Student: Which surface of the target does this nanobody cover?

Tutor: The target is a bacterial DUF2283 domain-containing protein. The binder lies across several of its strands and their neighboring loops, where hydrophobic side chains sit among charged ones. All structures and binding effects here are computed, with none measured.

Student: The target sequence is: MQITYDREVDALYIRFLKATVTTREVAEGIAVDYAADGRVAGIEILDANKRLKDLEVLRHVVFEETGPDTSTPT

The starting binder is: QVQLVESGGGLVQPGGSLRLSCAASGFPFNKFNMGWFRQDPGKEREFVAALSASGSTTAYADSVKGRFTISRDNAKNTLYLQMNNPKPEDTAVYYCARYLPGIMDDDTENVLYWGQGTQVTVSS

Structure prediction before any mutation:
Amino acid sequence: MQITYDREVDALYIRFLKATVTTREVAEGIAVDYAADGRVAGIEILDANKRLKDLEVLRHVVFEETGPDTSTPT
Amino acid sequence: QVQLVESGGGLVQPGGSLRLSCAASGFPFNKFNMGWFRQDPGKEREFVAALSASGSTTAYADSVKGRFTISRDNAKNTLYLQMNNPKPEDTAVYYCARYLPGIMDDDTENVLYWGQGTQVTVSS
Repeated sequence: MQITYDREVDALYIRFLKATVTTREVAEGIAVDYAADGRVAGIEILDANKRLKDLEVLRHVVFEETGPDTSTPT
Repeated sequence: QVQLVESGGGLVQPGGSLRLSCAASGFPFNKFNMGWFRQDPGKEREFVAALSASGSTTAYADSVKGRFTISRDNAKNTLYLQMNNPKPEDTAVYYCARYLPGIMDDDTENVLYWGQGTQVTVSS
């Protein structure tokens, strides 16, 4: 996963997958990039400071797997 | 729908000039870094030039530096490549490129959209 932020134009991108994309705007300044097979390849957020109150949270990413752990043997 | 449509290609003599245009639609053009790449048949696409969203920062391949100029008109949603003093080795299909937000470099994997290409032929 790649996250980029352009300070000059206040644009944020979250990339999940390298693919040729079709972009669909889902709200003003927010778009989803889809791969040909329908998977989400990326998310574009324009005017990111306006839409996201505090971009410094991007420096503190926490990934937690929640729900039942089915990989534990008995 | 994001569209990039190149125009202005054709036949040019060495030492002449040619200006390529790329008409952009379907996205806020002034928020995206843009570039030009080129491709010979059977080869990978080669970086030519890139320009930041505001137009304040440029990058050029060494082979074109001092001869080509990238520019943009954000009011017209148009990217340009001014090709001065073209050489036979500049013969290629030229592609307009929209980078992913926040990146501007020579890596084709950082380009999200390509135009259809316009042929430039420099006579030998």

Numbering is sequential along each chain, with no antibody scheme. Each candidate is compared with the template, the best design so far. Is S52->K with L112->D likely to be harmful to binding?

Tutor: Yes, likely harmful. The binder's S52, in CDR2, grazes target E8, while its L112, in CDR3, rests against target Y13 and V21. The candidate has no reliable pose. Putting a charge on that hydrophobic patch could be costly, but the two changes can't be separated here.

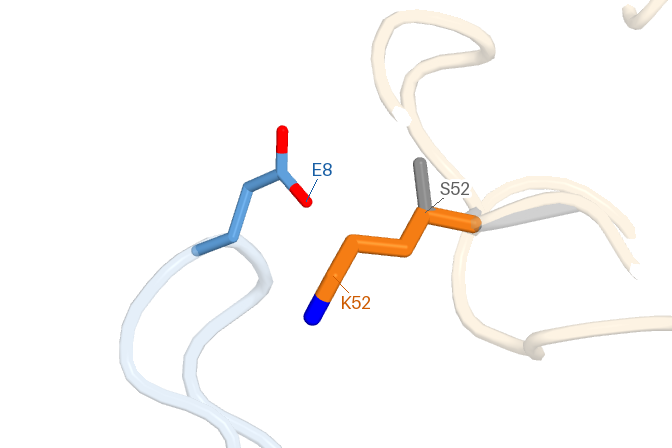
S52->K near target E8, laid onto the template's pose, with the old side chain gray, the new one orange and target residues blue. Only one of the repeated predictions is pictured each time, with dashes for its possible hydrogen bonds; some don't hold up in repeat predictions, and the text doesn't count them.

Student: Does P28->T weaken the interaction?

Tutor: No, the predicted interaction is essentially unaffected. In CDR1, proline lies against target L46, which threonine only brushes. Binder K31 and P101 gain packing on target V9 and A11, perhaps making up the difference. The template keeps proline.

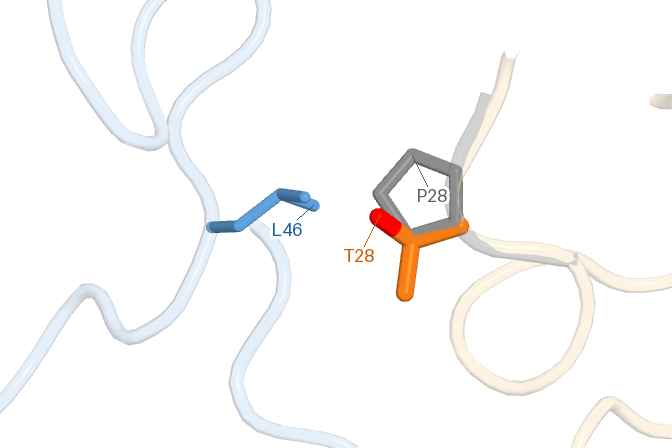
P28->T beside target L46.

Student: What does N110->S do to the binder's affinity?

Tutor: Nothing meaningful; predicted affinity holds steady. This CDR3 asparagine hardly reaches target R15, whereas serine hydrogen-bonds to it. But the pose shifts: binder P28 and K31 leave target L46, while binder P101 picks it up. The gains and losses seem to cancel, and the template stays.

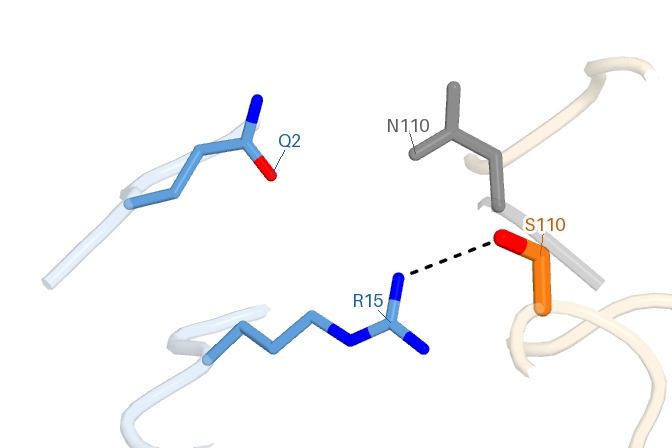
N110->S with target Q2 and R15.

Student: What happens to binding if we go with G102->D and N110->S together?

Tutor: Predicted binding gets much weaker, and no dependable pose emerges. Since N110->S alone is neutral, suspicion falls on G102->D. That CDR3 glycine skims target T4 and D6, so aspartate may crowd the spot and repel D6.

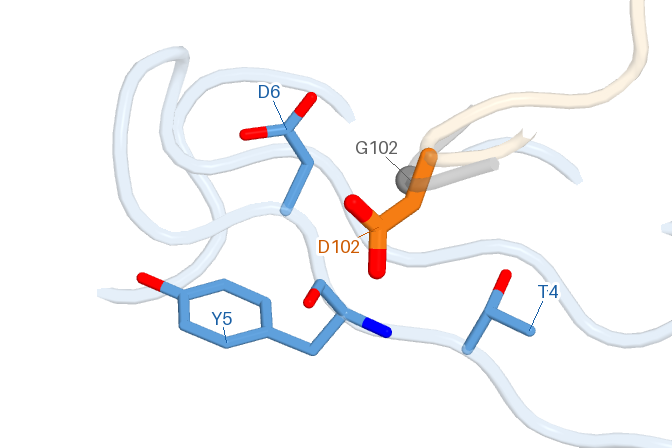
G102->D near target T4, Y5 and D6.

Student: Would F32->T likely compromise the binder's hold?

Tutor: Unlikely; the modelled hold stays about the same. The CDR1 phenylalanine leans on target L46, while threonine makes no lasting contact. Binder K31 and Y113 lose hydrogen bonds to the target backbone, but packing on target V9 and A11 appears. This template seems able to spare the ring, though the change isn't adopted.

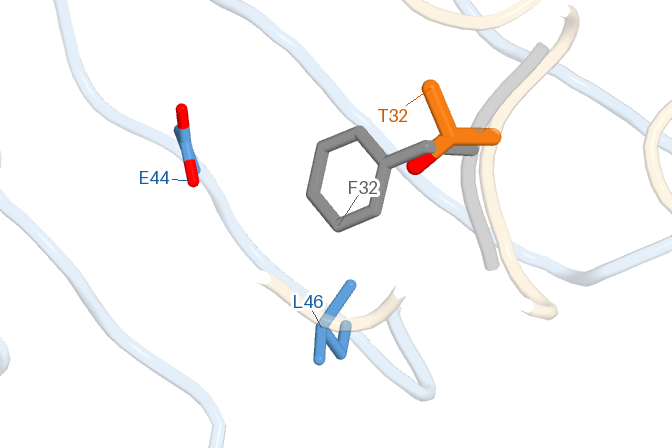
F32->T with target E44 and L46.

Student: What does A53->L do to the strength of the complex?

Tutor: It is predicted to weaken it greatly. The binder's A53, in CDR2, sits against target V9, and with leucine the pose becomes uncertain. Both side chains are hydrophobic, so size is the likely problem: a methyl group fits where a branched chain may not.

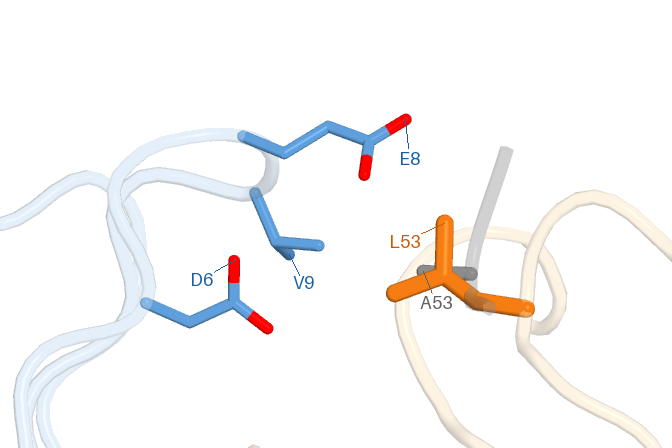
A53->L near target D6, E8 and V9.

Student: Is P101->Q with L112->F likely to be harmful?

Tutor: Yes, likely very harmful. In CDR3, P101 lies on target Y13 and hydrogen-bonds through its backbone to target T4, while L112 covers target Y13 and V21. The candidate finds no convincing pose. Glutamine may loosen the loop, or phenylalanine may be too bulky; either or both could be responsible.

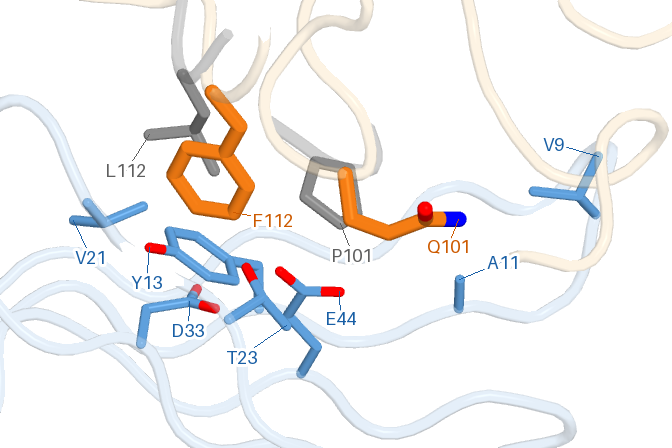
P101->Q and L112->F among target residues including A11, Y13 and V21.

Student: Does S52->D weaken the interaction?

Tutor: Yes, the predicted interaction weakens, and the pose is again unreliable. Aspartate might repel target E8, which serine only grazes. The candidate with lysine here also loses, so the site may prefer something small and uncharged, although that candidate carries a second change.

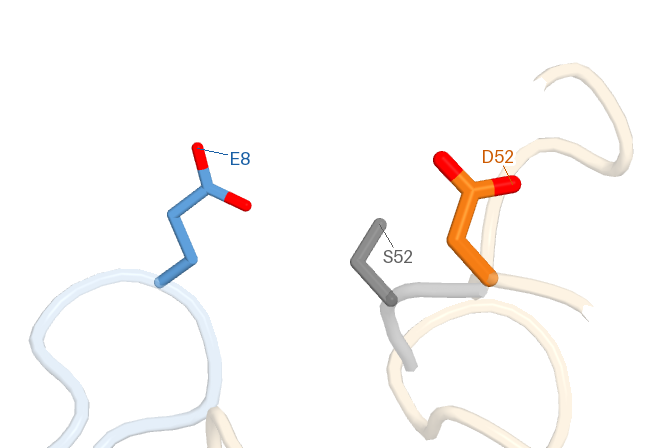
S52->D beside target E8.

Student: What do R98->K and V111->I do to affinity?

Tutor: They raise predicted affinity greatly. Both are in CDR3. Lysine keeps the salt bridge that arginine makes with target E44, and isoleucine just reaches target A19 and T20, where valine has no steady contact. Binder L112 gains a backbone-to-backbone hydrogen bond with target V21, and binder P101 adds packing on target A11. The loop may be seating better, but neither change can take the credit alone. This candidate becomes the template.

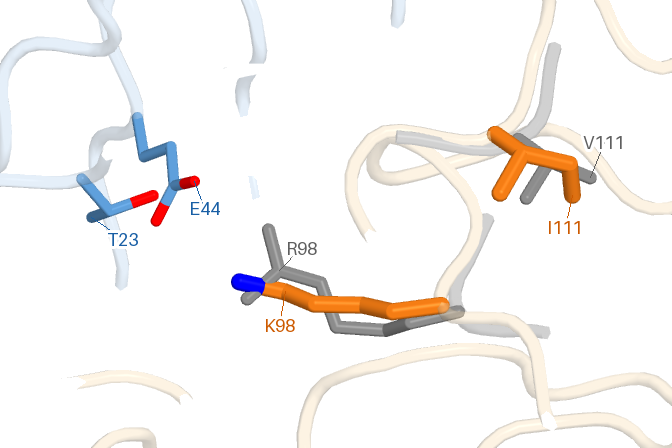
R98->K and V111->I, with target T23 and E44.

Student: What happens to binding if we go with F32->R?

Tutor: Predicted binding gets much weaker. In this template, F32 lies against both E44 and L46 of the target. Arginine gives up that packing and forms a salt bridge with E44, while binder K98 loses its own. Binder S54 and L100 also lose packing on target E8 and T4. The new charge appears to compete for a partner that is already taken.

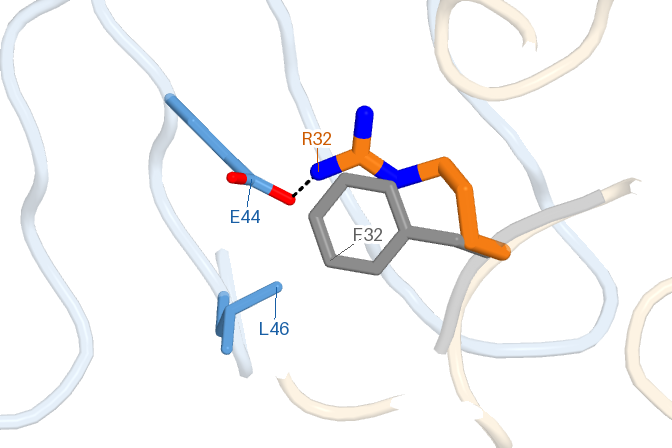
F32->R beside target E44 and L46.

Student: Would F32->M likely compromise the hold?

Tutor: Yes, likely compromising it badly. Methionine is hydrophobic, yet no trustworthy pose replaces the ring's fit on target E44 and L46. Threonine is tolerated on the starting template, so the ring may matter more now that it also touches E44. The contacts don't settle that.

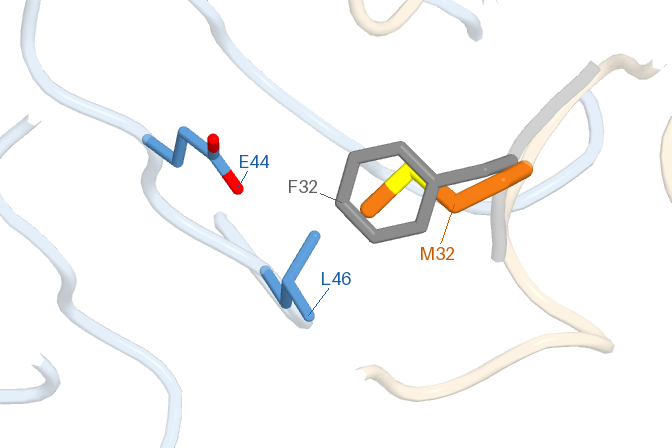
F32->M beside target E44 and L46.

Student: What does T57->K do to the strength of the complex?

Tutor: It strengthens the modelled complex. Neither side chain at this CDR2 position makes steady contact with the target, so the contacts don't explain the gain. Long-range attraction to the acidic stretch around target E8 is one possibility. K57 joins K98 and I111 in the template.

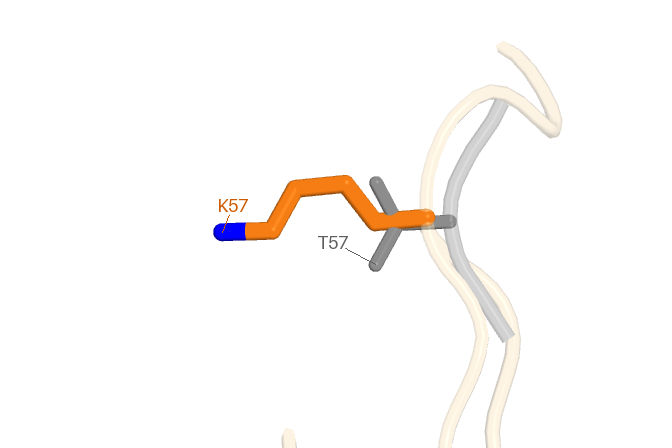
T57->K, with no target residue close enough to draw.

Student: Is F32->T with Y113->D likely to be harmful?

Tutor: Yes, likely very harmful. Y113, in CDR3, rests on target V21 and T23 and hydrogen-bonds to both. Aspartate merely brushes V21. Threonine at 32 abandons target E44 and L46, and binder A53 leaves target V9, although binder N33 gains a hydrogen bond to target D6. Losing tyrosine is the stronger suspect, but F32->T alone is only known to be neutral on the starting template.

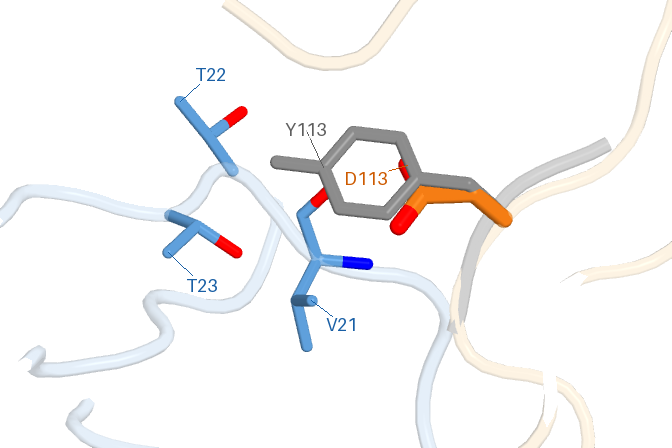
Y113->D with target V21, T22 and T23.

Student: Does L100->N weaken the interaction?

Tutor: Yes, the predicted interaction weakens. This CDR3 leucine spans target T4, Y13 and R15. Asparagine keeps Y13 and R15 but loses T4, and binder P101 slips off target A11. Binder K31 gains a hydrogen bond to the backbone of target V9, apparently too little to compensate. A polar amide probably suits this strand surface less well than a hydrophobic side chain.

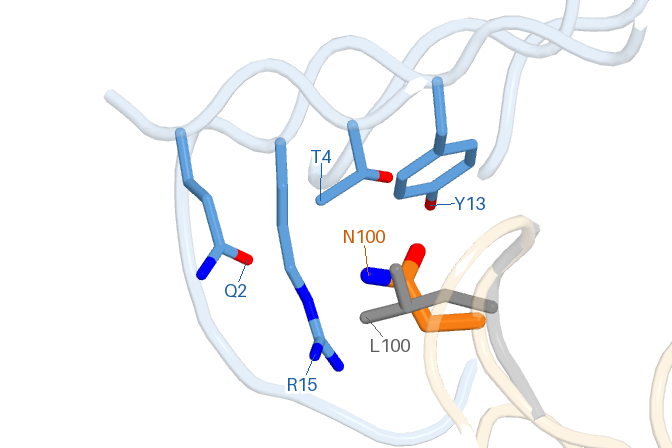
L100->N with target Q2, T4, Y13 and R15.

Student: What does Y113->P do to affinity?

Tutor: It lowers predicted affinity sharply. Proline keeps none of tyrosine's contacts with target V21 and T23. It has neither an aromatic ring nor a hydrogen-bond donor, and it may distort the backbone. Binder K98 also loses its salt bridge to target E44, and a new one between binder D107 and target K18 doesn't rescue the candidate.

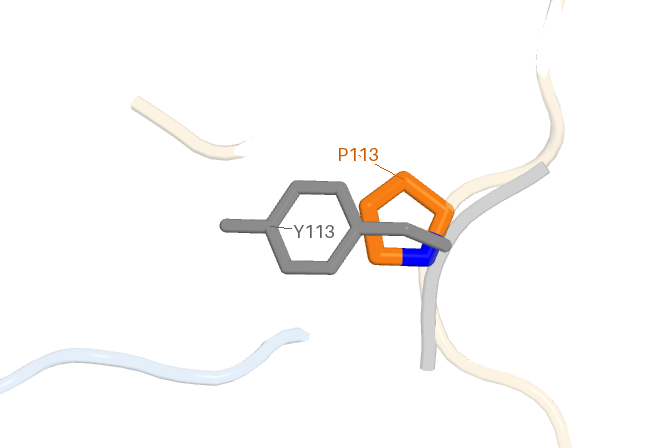
Y113->P, with the old binder laid onto the new pose and no target residue close enough to draw.

Student: What happens to binding if we go with I103->W?

Tutor: Predicted binding gets much weaker. The CDR3 isoleucine sits against target T4, whereas tryptophan only skims target Q2 and T4 despite its size. Binder A53, S54 and L100 lose their packing on target V9, E8 and T4, respectively. The large ring may be propping the surfaces apart.

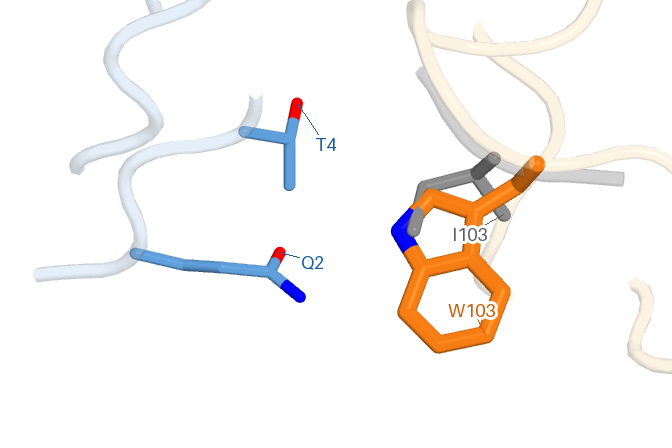
I103->W near target Q2 and T4.

Student: Which design comes out best overall?

Tutor: The template carrying T57->K, R98->K and V111->I. It is predicted to bind far better than the start, and its modelled interface is confident.

Its sequence is: QVQLVESGGGLVQPGGSLRLSCAASGFPFNKFNMGWFRQDPGKEREFVAALSASGSKTAYADSVKGRFTISRDNAKNTLYLQMNNPKPEDTAVYYCAKYLPGIMDDDTENILYWGQGTQVTVSS

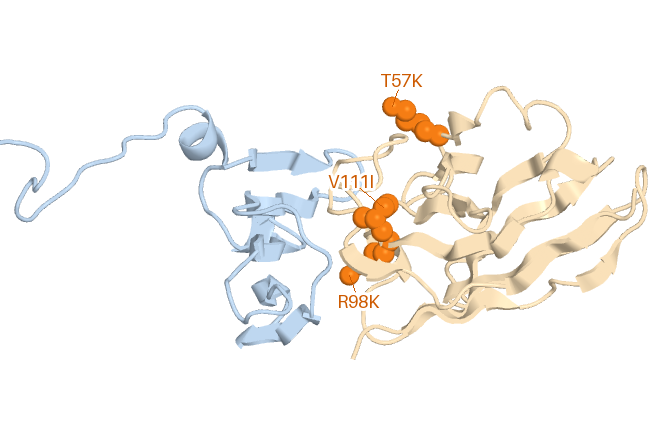
The final complex, with the target pale blue, the binder pale orange and side chains that differ from the start as orange spheres.

Student: So what does this target want from a binder?

Tutor: The predictions favor a closely fitted CDR3 across the strands. Binder L100, P101 and I103 supply compact hydrophobic surfaces around target T4, A11 and Y13. Binder L112 and Y113 cover target V21 and T23, combining packing with hydrogen bonds, and the aromatic Y113 looks especially hard to replace.

They also favor a positive partner for target E44, here K98, introduced together with I111. In the final design, F32 is best kept beside target E44 and L46, and K57 helps without a direct contact. Binder K31 and E109 pair with target D47 and K18, and binder S54 and S56 hydrogen-bond to target E8, though none of these four is varied.

Near target D6, E8 and V9, the predictions favor small, uncharged residues at binder positions 52, 53 and 102. They argue against extra bulk at 53 or 103, a polar amide at 100, acids facing the target's acids, and a second positive charge competing for E44.